A minibinder against a Strongyloidea Tudor-knot domain

The starting design is a 91-residue minibinder that rests its second and third helices against a Tudor-knot domain-containing protein from Strongyloidea.

Target sequence, possibly one domain of the protein: MGAKKDMKKYEVNEKVLCKHGQYYYEAKIIEIAEEDGETVYIVHYQGWHKRYDERITASETAEMFLPFTEENVARCKVGLVTFVIM

Starting design: PKELLRELISIAKELKRKVEKGEFDDEMMFPTFGRIFDAMFELRSKISGDDFRRLAKIIQSIQETDPEDKVEFNYYVDKFIKAVKEILARQ

Modelled complex:
């Protein structure tokens, strides 16, 4: 029997890396909603206008979210808005 | 670094044209910035730190501006193009 993929539950104000193409973007969960019986996370991309806020269904998170950690930031191509800080 | 700087100008001009014509959508913005980040990542070791930070700061301003505010959005895109051209002229 293969291991089931564990689905992490996310919380409001939790930071994640969210995937778009080959880049991951720093994002924060700003709202959790229920739509058609499914949990939906609303994310805001740090340093982007709020018009780009995005709905991510719970089932999509396994592919699209990574924990926001120094390891993942270092391992992934990250679209860093904060180039100026460095 | 000349080729990368010219590529940045080309991407920025394309973005400006699409916004002026109302032909953008939100899904095109992430891929467009991905192309910009590809070029910026390669430029990081090939231009001065001050030049890199100048460009990155303007990119941040573009990302934070609603493209529906065309006057303000295009101000920052034009600022970016001007900065890239100034850097290119010094290469």

From binder helix 2, Phe30 sits among the target's aromatic His20, Tyr25, Tyr45 and Trp48, while Phe37 and Asp38 meet target Tyr23. On helix 3, Gln63 lies against target Trp48 and shares a backbone hydrogen bond with target His49. Binder Asp26 and Asp66 both form salt bridges with target Arg51.

All structures and effects here are computed, by comparing predicted interfaces, and none is measured. Each step alters the parent sequence, meaning the best design so far.

Step 1. With Phe24Tyr, in a binder loop, predicted affinity falls. Either ring only grazes target Arg51, and binder Phe30 gains a contact with target Tyr52, so the contacts do not explain the loss.

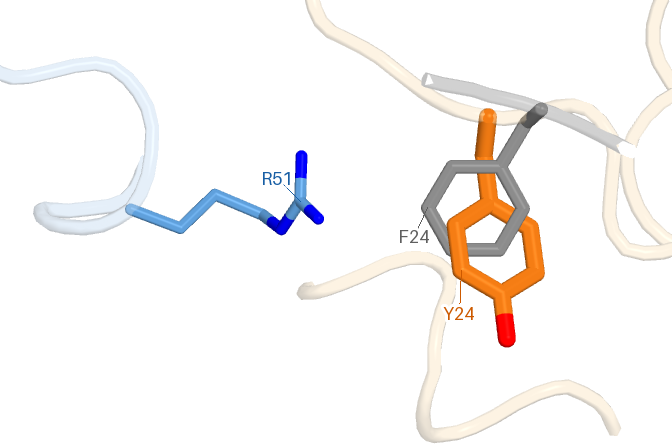
Phe24Tyr beside target Arg51, with the old side chain gray, the new one orange and the target blue. Dashes in these pictures mark polar contacts in a single prediction; a bond that most other predictions lack is treated as absent in the text.

Step 2. The loop change Glu68Met leaves predicted binding about the same and is not kept. Both side chains only brush target Arg51, suggesting that this charge contributes little here.

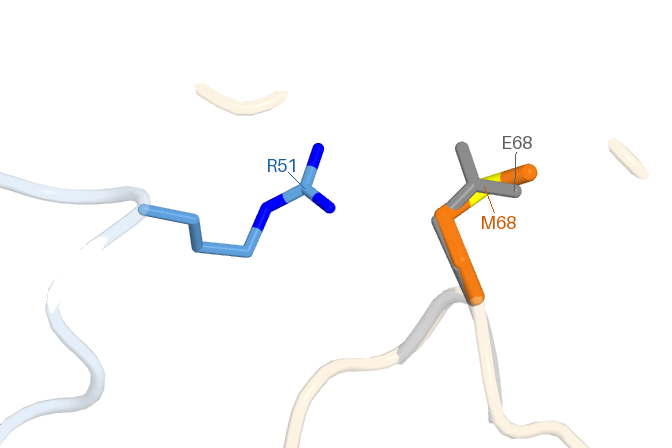
Glu68Met beside target Arg51.

Step 3. Phe30His and Phe33Trp in helix 2, with Phe52Tyr in helix 3, give a predicted loss. Of four aromatic target partners, His30 retains only His20. Trp33 still meets target Trp48, but Tyr52 loses target Phe83, and binder Asp26 loses its salt bridge. A smaller, more polar ring may fill the aromatic cluster poorly, though no change is isolated.

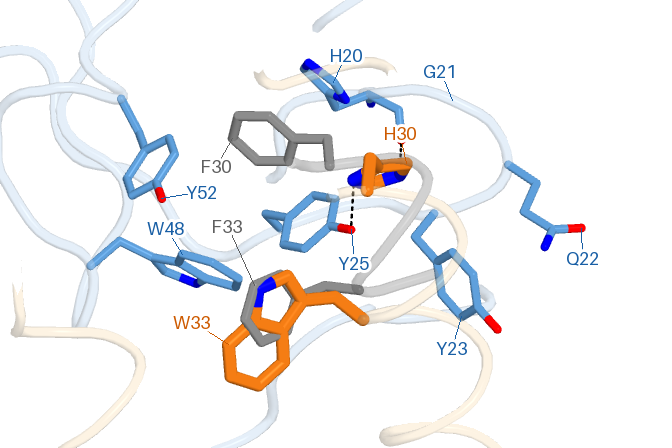
Phe30His and Phe33Trp among target His20, Tyr23, Tyr25, Trp48 and Tyr52.

Step 4. The predicted effect of Phe24Tyr, Phe30Ile and Glu64Leu together is negative. Ile30 trades target Tyr45 for Tyr52, Tyr24 has no stable partner, and Leu64 in helix 3 adds target Trp48. Branched isoleucine may fit less well than a flat ring, but Phe24Tyr already carries a predicted cost alone.

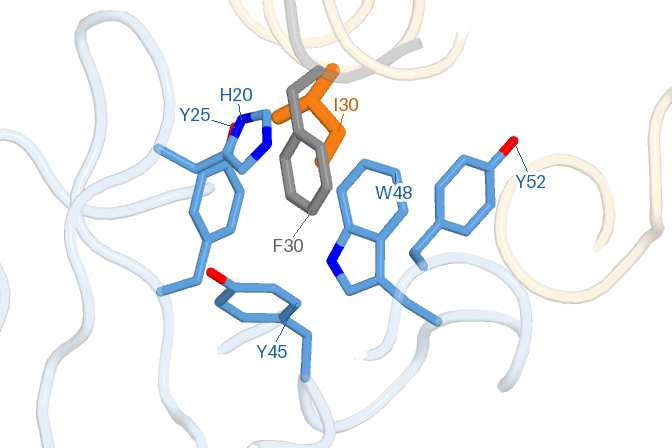
Phe30Ile among target His20, Tyr25, Tyr45, Trp48 and Tyr52.

Step 5. With Gly34Ala, in helix 2, predicted affinity rises. Glycine scarcely reaches target Tyr23 and Tyr25, whereas alanine rests against Tyr23. Its methyl group probably fills a small gap and may also steady the helix. Ala34 enters the parent sequence.

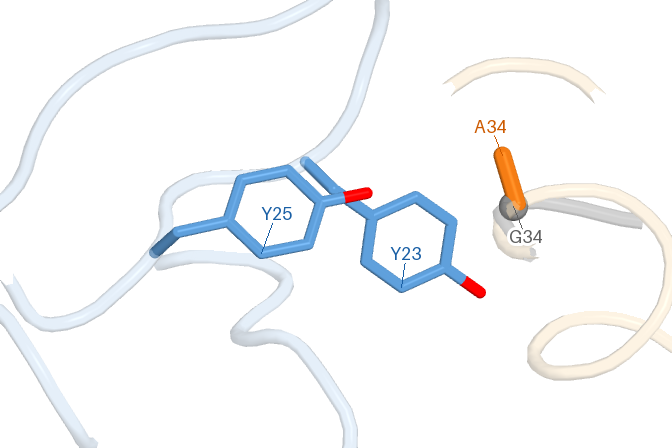
Gly34Ala beside target Tyr23 and Tyr25.

Step 6. Ile59Tyr and Glu64Asp, both in helix 3, bring a large predicted loss. Beforehand, Ile59 lightly touches target Leu80 and Glu64 lies against target Gly47. The altered binder cannot be placed reliably, so crowding by the bulky tyrosine is only a guess.

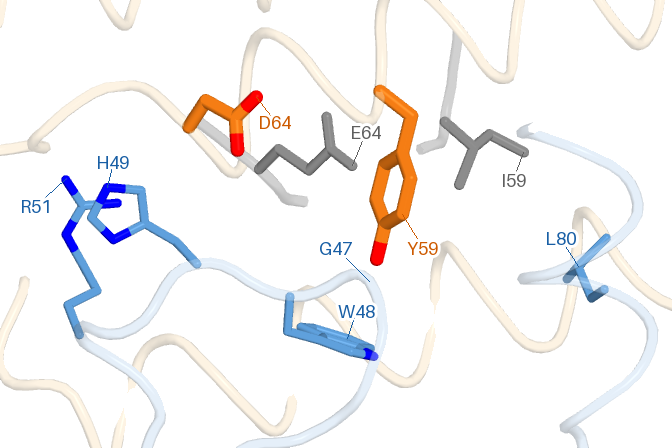
Ile59Tyr and Glu64Asp with target Gly47, Trp48, His49, Arg51 and Leu80.

Step 7. When Ala34Arg and Phe41Tyr are made in helix 2, predicted binding is reduced. Arg34 keeps target Tyr23 and hydrogen-bonds to the backbone of target Val78, while position 41 shifts from target Tyr23 to Phe83. Target Tyr23 also loses its contact with binder Phe37 and its hydrogen bonds with binder Asp38. That disruption plausibly outweighs the new bond.

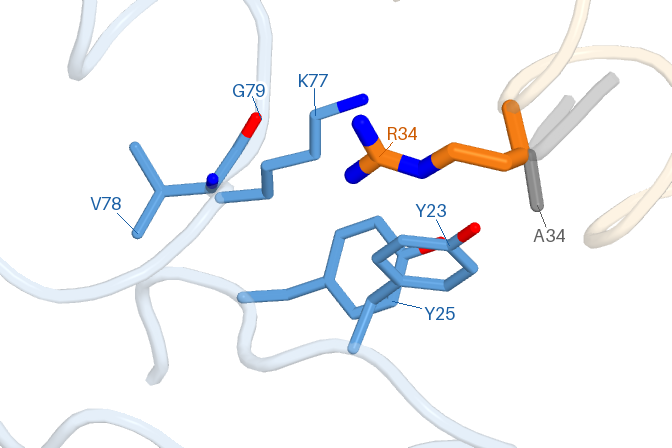
Ala34Arg with target Tyr23, Tyr25, Lys77, Val78 and Gly79.

Step 8. Asp26Asn, Phe33Met and Phe37Asn, all in helix 2, produce a predicted gain. Asn26 replaces the salt bridge to target Arg51 with hydrogen bonds to its side chain and backbone, and Met33 keeps target Trp48. Asn37 gives up packing against target Tyr25 and Gly79, but stays against Tyr23 and Leu80 and bonds to the Leu80 backbone. Binder Phe24 and Phe30 also gain target Tyr52. The amides may suit exposed target backbone, although credit cannot be divided. All three changes are carried forward.

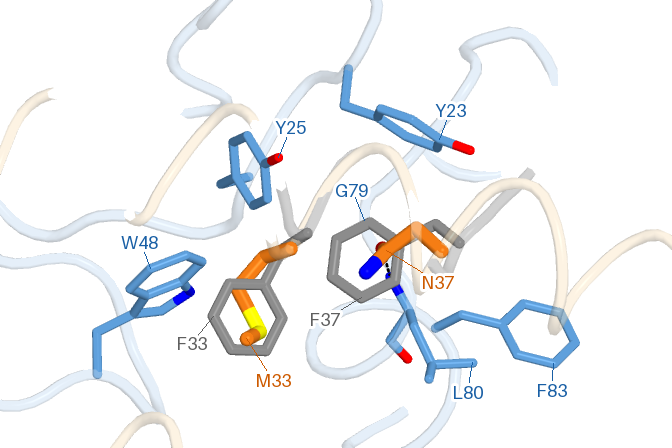
Phe37Asn and Phe33Met with target Tyr23, Tyr25, Trp48, Gly79, Leu80 and Phe83.

Step 9. With Phe24Ser, Met33Leu and Pro67Ile, predicted affinity falls sharply. Ser24 exchanges ring packing against target Tyr52 for a backbone hydrogen bond with target Arg51. Leu33 and Ile67 keep their target partners, Trp48 and Arg51. Losing the ring and the stiffness of a loop proline may matter, but the contacts hardly explain so large a drop.

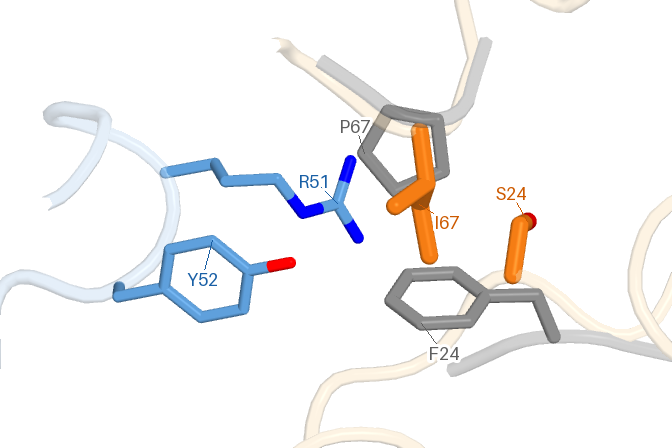
Pro67Ile and Phe24Ser beside target Arg51 and Tyr52.

Step 10. Phe41Glu, in helix 2, has a negative predicted effect. The phenylalanine covers target Tyr23, Gly79, Leu80 and Phe83, whereas glutamate only skims Leu80, which also loses contact with binder Ile59. A carboxylate probably suits this largely hydrophobic patch poorly.

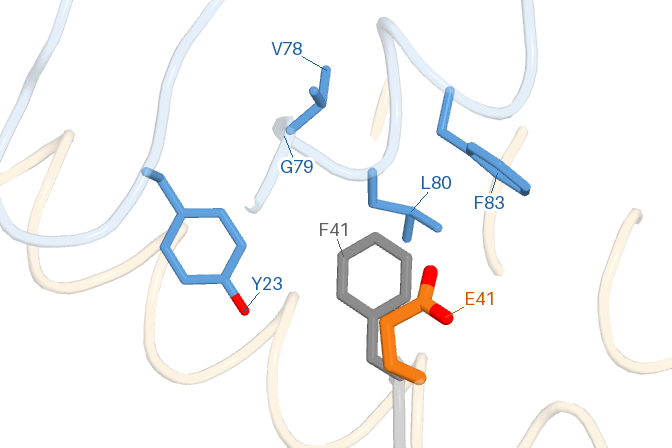
Phe41Glu with target Tyr23, Val78, Gly79, Leu80 and Phe83.

Step 11. The loop changes Phe24Met and Glu68Tyr reduce predicted binding. Met24 lets go of target Tyr52, while Tyr68 settles against target Arg51. Binder Asn26 trades its bond to the Arg51 backbone for bonds to target Glu54 and the Tyr52 backbone. As in step 9, losing the ring at position 24 is a possible cause that is not tested alone.

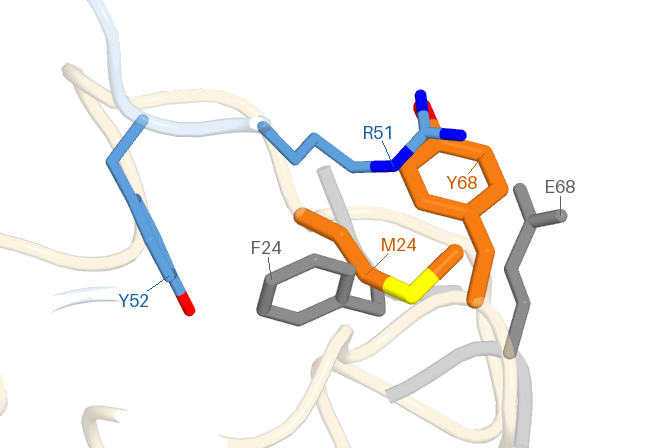
Phe24Met and Glu68Tyr beside target Arg51 and Tyr52.

Step 12. After Gln63Tyr and Glu64Ala in helix 3, predicted binding is improved. Tyr63 loses glutamine's hydrogen bond to target Gly47 but keeps target Trp48 and the backbone bond with target His49. Ala64 makes only glancing contact. Elsewhere, binder Met33 and Asn37 both engage target Tyr25, the latter through a hydrogen bond. The gain may reflect aromatic packing, removal of a charge or better seating of helix 2. Both changes join the parent sequence.

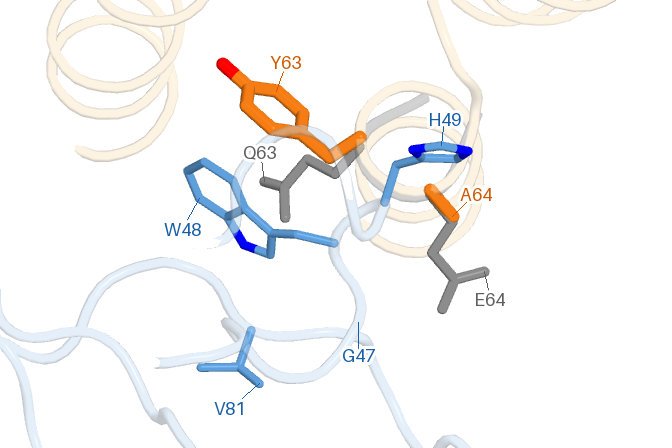
Gln63Tyr and Glu64Ala with target Gly47, Trp48, His49 and Val81.

Step 13. Asp25Ser in the loop, with Met29Ile and Phe30Met in helix 2, leaves predicted binding essentially unchanged. Met30 keeps target His20 and Trp48 and trades Tyr25 and Tyr45 for Tyr52. Ser25 and Ile29 only graze the target. Flexible, hydrophobic methionine seems tolerated in the aromatic cluster in this combination, but the parent sequence stays.

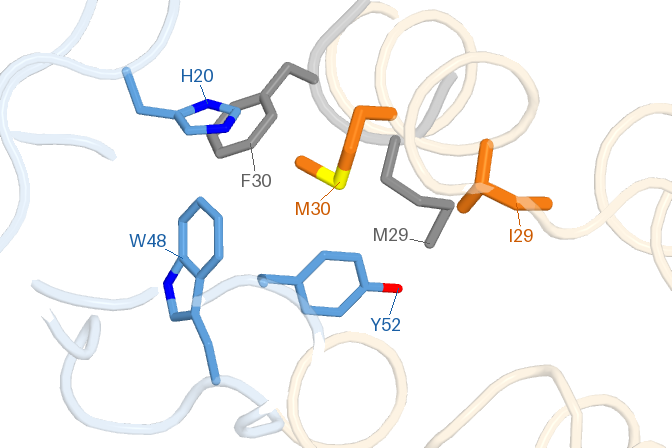
Phe30Met and Met29Ile with target His20, Trp48 and Tyr52, the old binder laid onto the new pose.

Step 14. Ala39Val, in helix 2, gives a predicted loss. Neither residue contacts the target steadily, so the cause is probably indirect. Branched valine is less favorable in a helix and may shift its neighbors, consistent with binder Phe41 losing target Gly79.

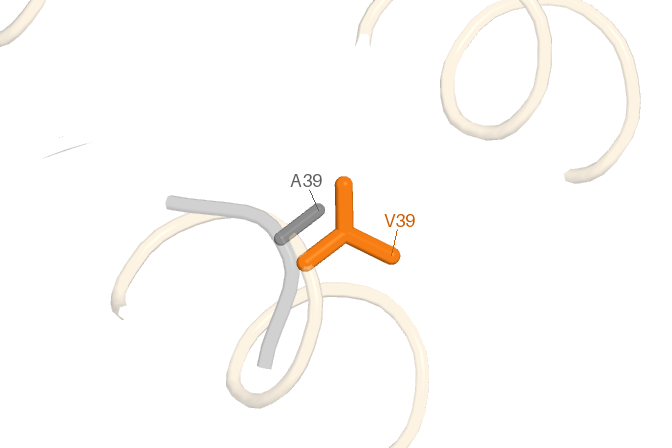
Ala39Val, with no target residue close enough to draw.

Step 15. Phe24Tyr combined with the reversion Tyr63Gln has a roughly neutral predicted effect and is not kept. Tyr24 holds target Arg51 but loses Tyr52. Gln63 preserves target Trp48 and the His49 backbone bond, and adds target Val81. The ring at position 63 thus seems dispensable, hinting that Glu64Ala matters in step 12, though the accompanying Phe24Tyr clouds the comparison.

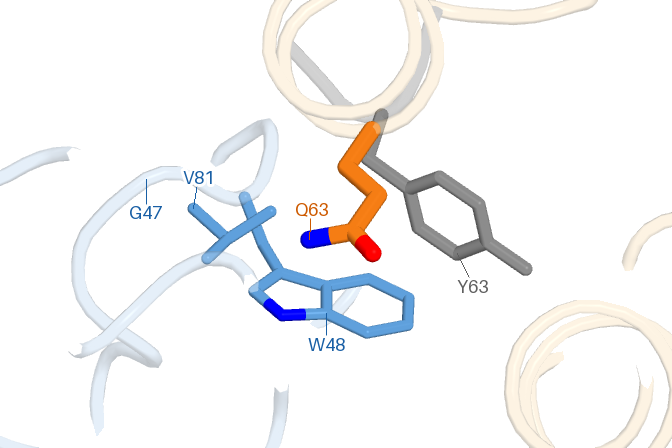
Tyr63Gln with target Gly47, Trp48 and Val81.

Step 16. With Ala64Arg in helix 3 and Asp66Glu in the following loop, predicted affinity falls. Arg64 touches the target as lightly as alanine, and Glu66 keeps target His49 and the Arg51 salt bridge. The contacts offer no explanation, although added positive charge near target Arg51 could be unfavorable.

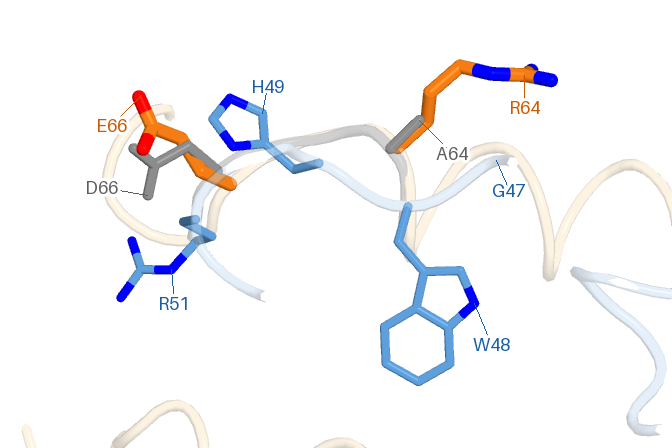
Asp66Glu and Ala64Arg with target Gly47, Trp48, His49 and Arg51.

Step 17. Met40Val, in helix 2, reduces predicted binding. Both side chains meet target Leu80, yet binder Phe24 and Met29 lose target Tyr52, and binder Asn26 loses its bond to the target Arg51 backbone. As in step 14, valine may disturb how the helix sits.

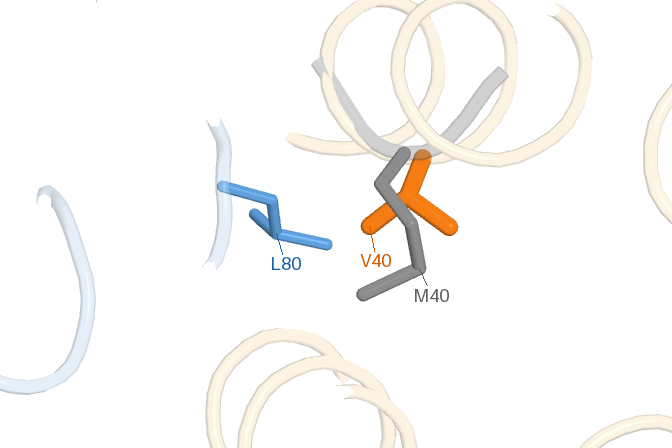
Met40Val beside target Leu80.

The best design is the parent sequence from step 12. It carries Asp26Asn, Phe33Met, Gly34Ala, Phe37Asn, Gln63Tyr and Glu64Ala, shows a large predicted gain over the start, and has a confidently modelled interface.

Final design: PKELLRELISIAKELKRKVEKGEFDNEMMFPTMARINDAMFELRSKISGDDFRRLAKIIQSIYATDPEDKVEFNYYVDKFIKAVKEILARQ

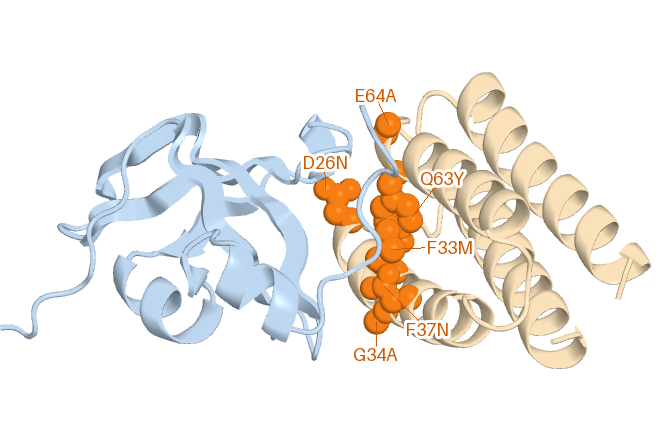
The final complex, with the target pale blue, the binder pale orange and side chains that differ from the start as orange spheres.

The predictions favor hydrophobic side chains on two target patches. Binder Phe30 and Met33 occupy the aromatic cluster around target Tyr25 and Trp48, and binder Met40 and Phe41 cover target Leu80. Between them, a small Ala34 fits against target Tyr23, and Asn37 offers hydrogen bonds to target Tyr25 and the Leu80 backbone. Target Arg51 is held by the binder's Phe24 ring, Asn26 amide, Pro67 and acidic Asp66. Binder position 63 can apparently be tyrosine or glutamine, with its backbone paired to target His49 and alanine following at 64.

Single changes argue against glutamate at binder position 41, valine at 39 or 40 and, at least in the starting design, tyrosine at 24. Less certainly, combined changes disfavor histidine or isoleucine at 30, arginine at 34 or 64, tyrosine at 59, and giving up Pro67 or the ring at 24.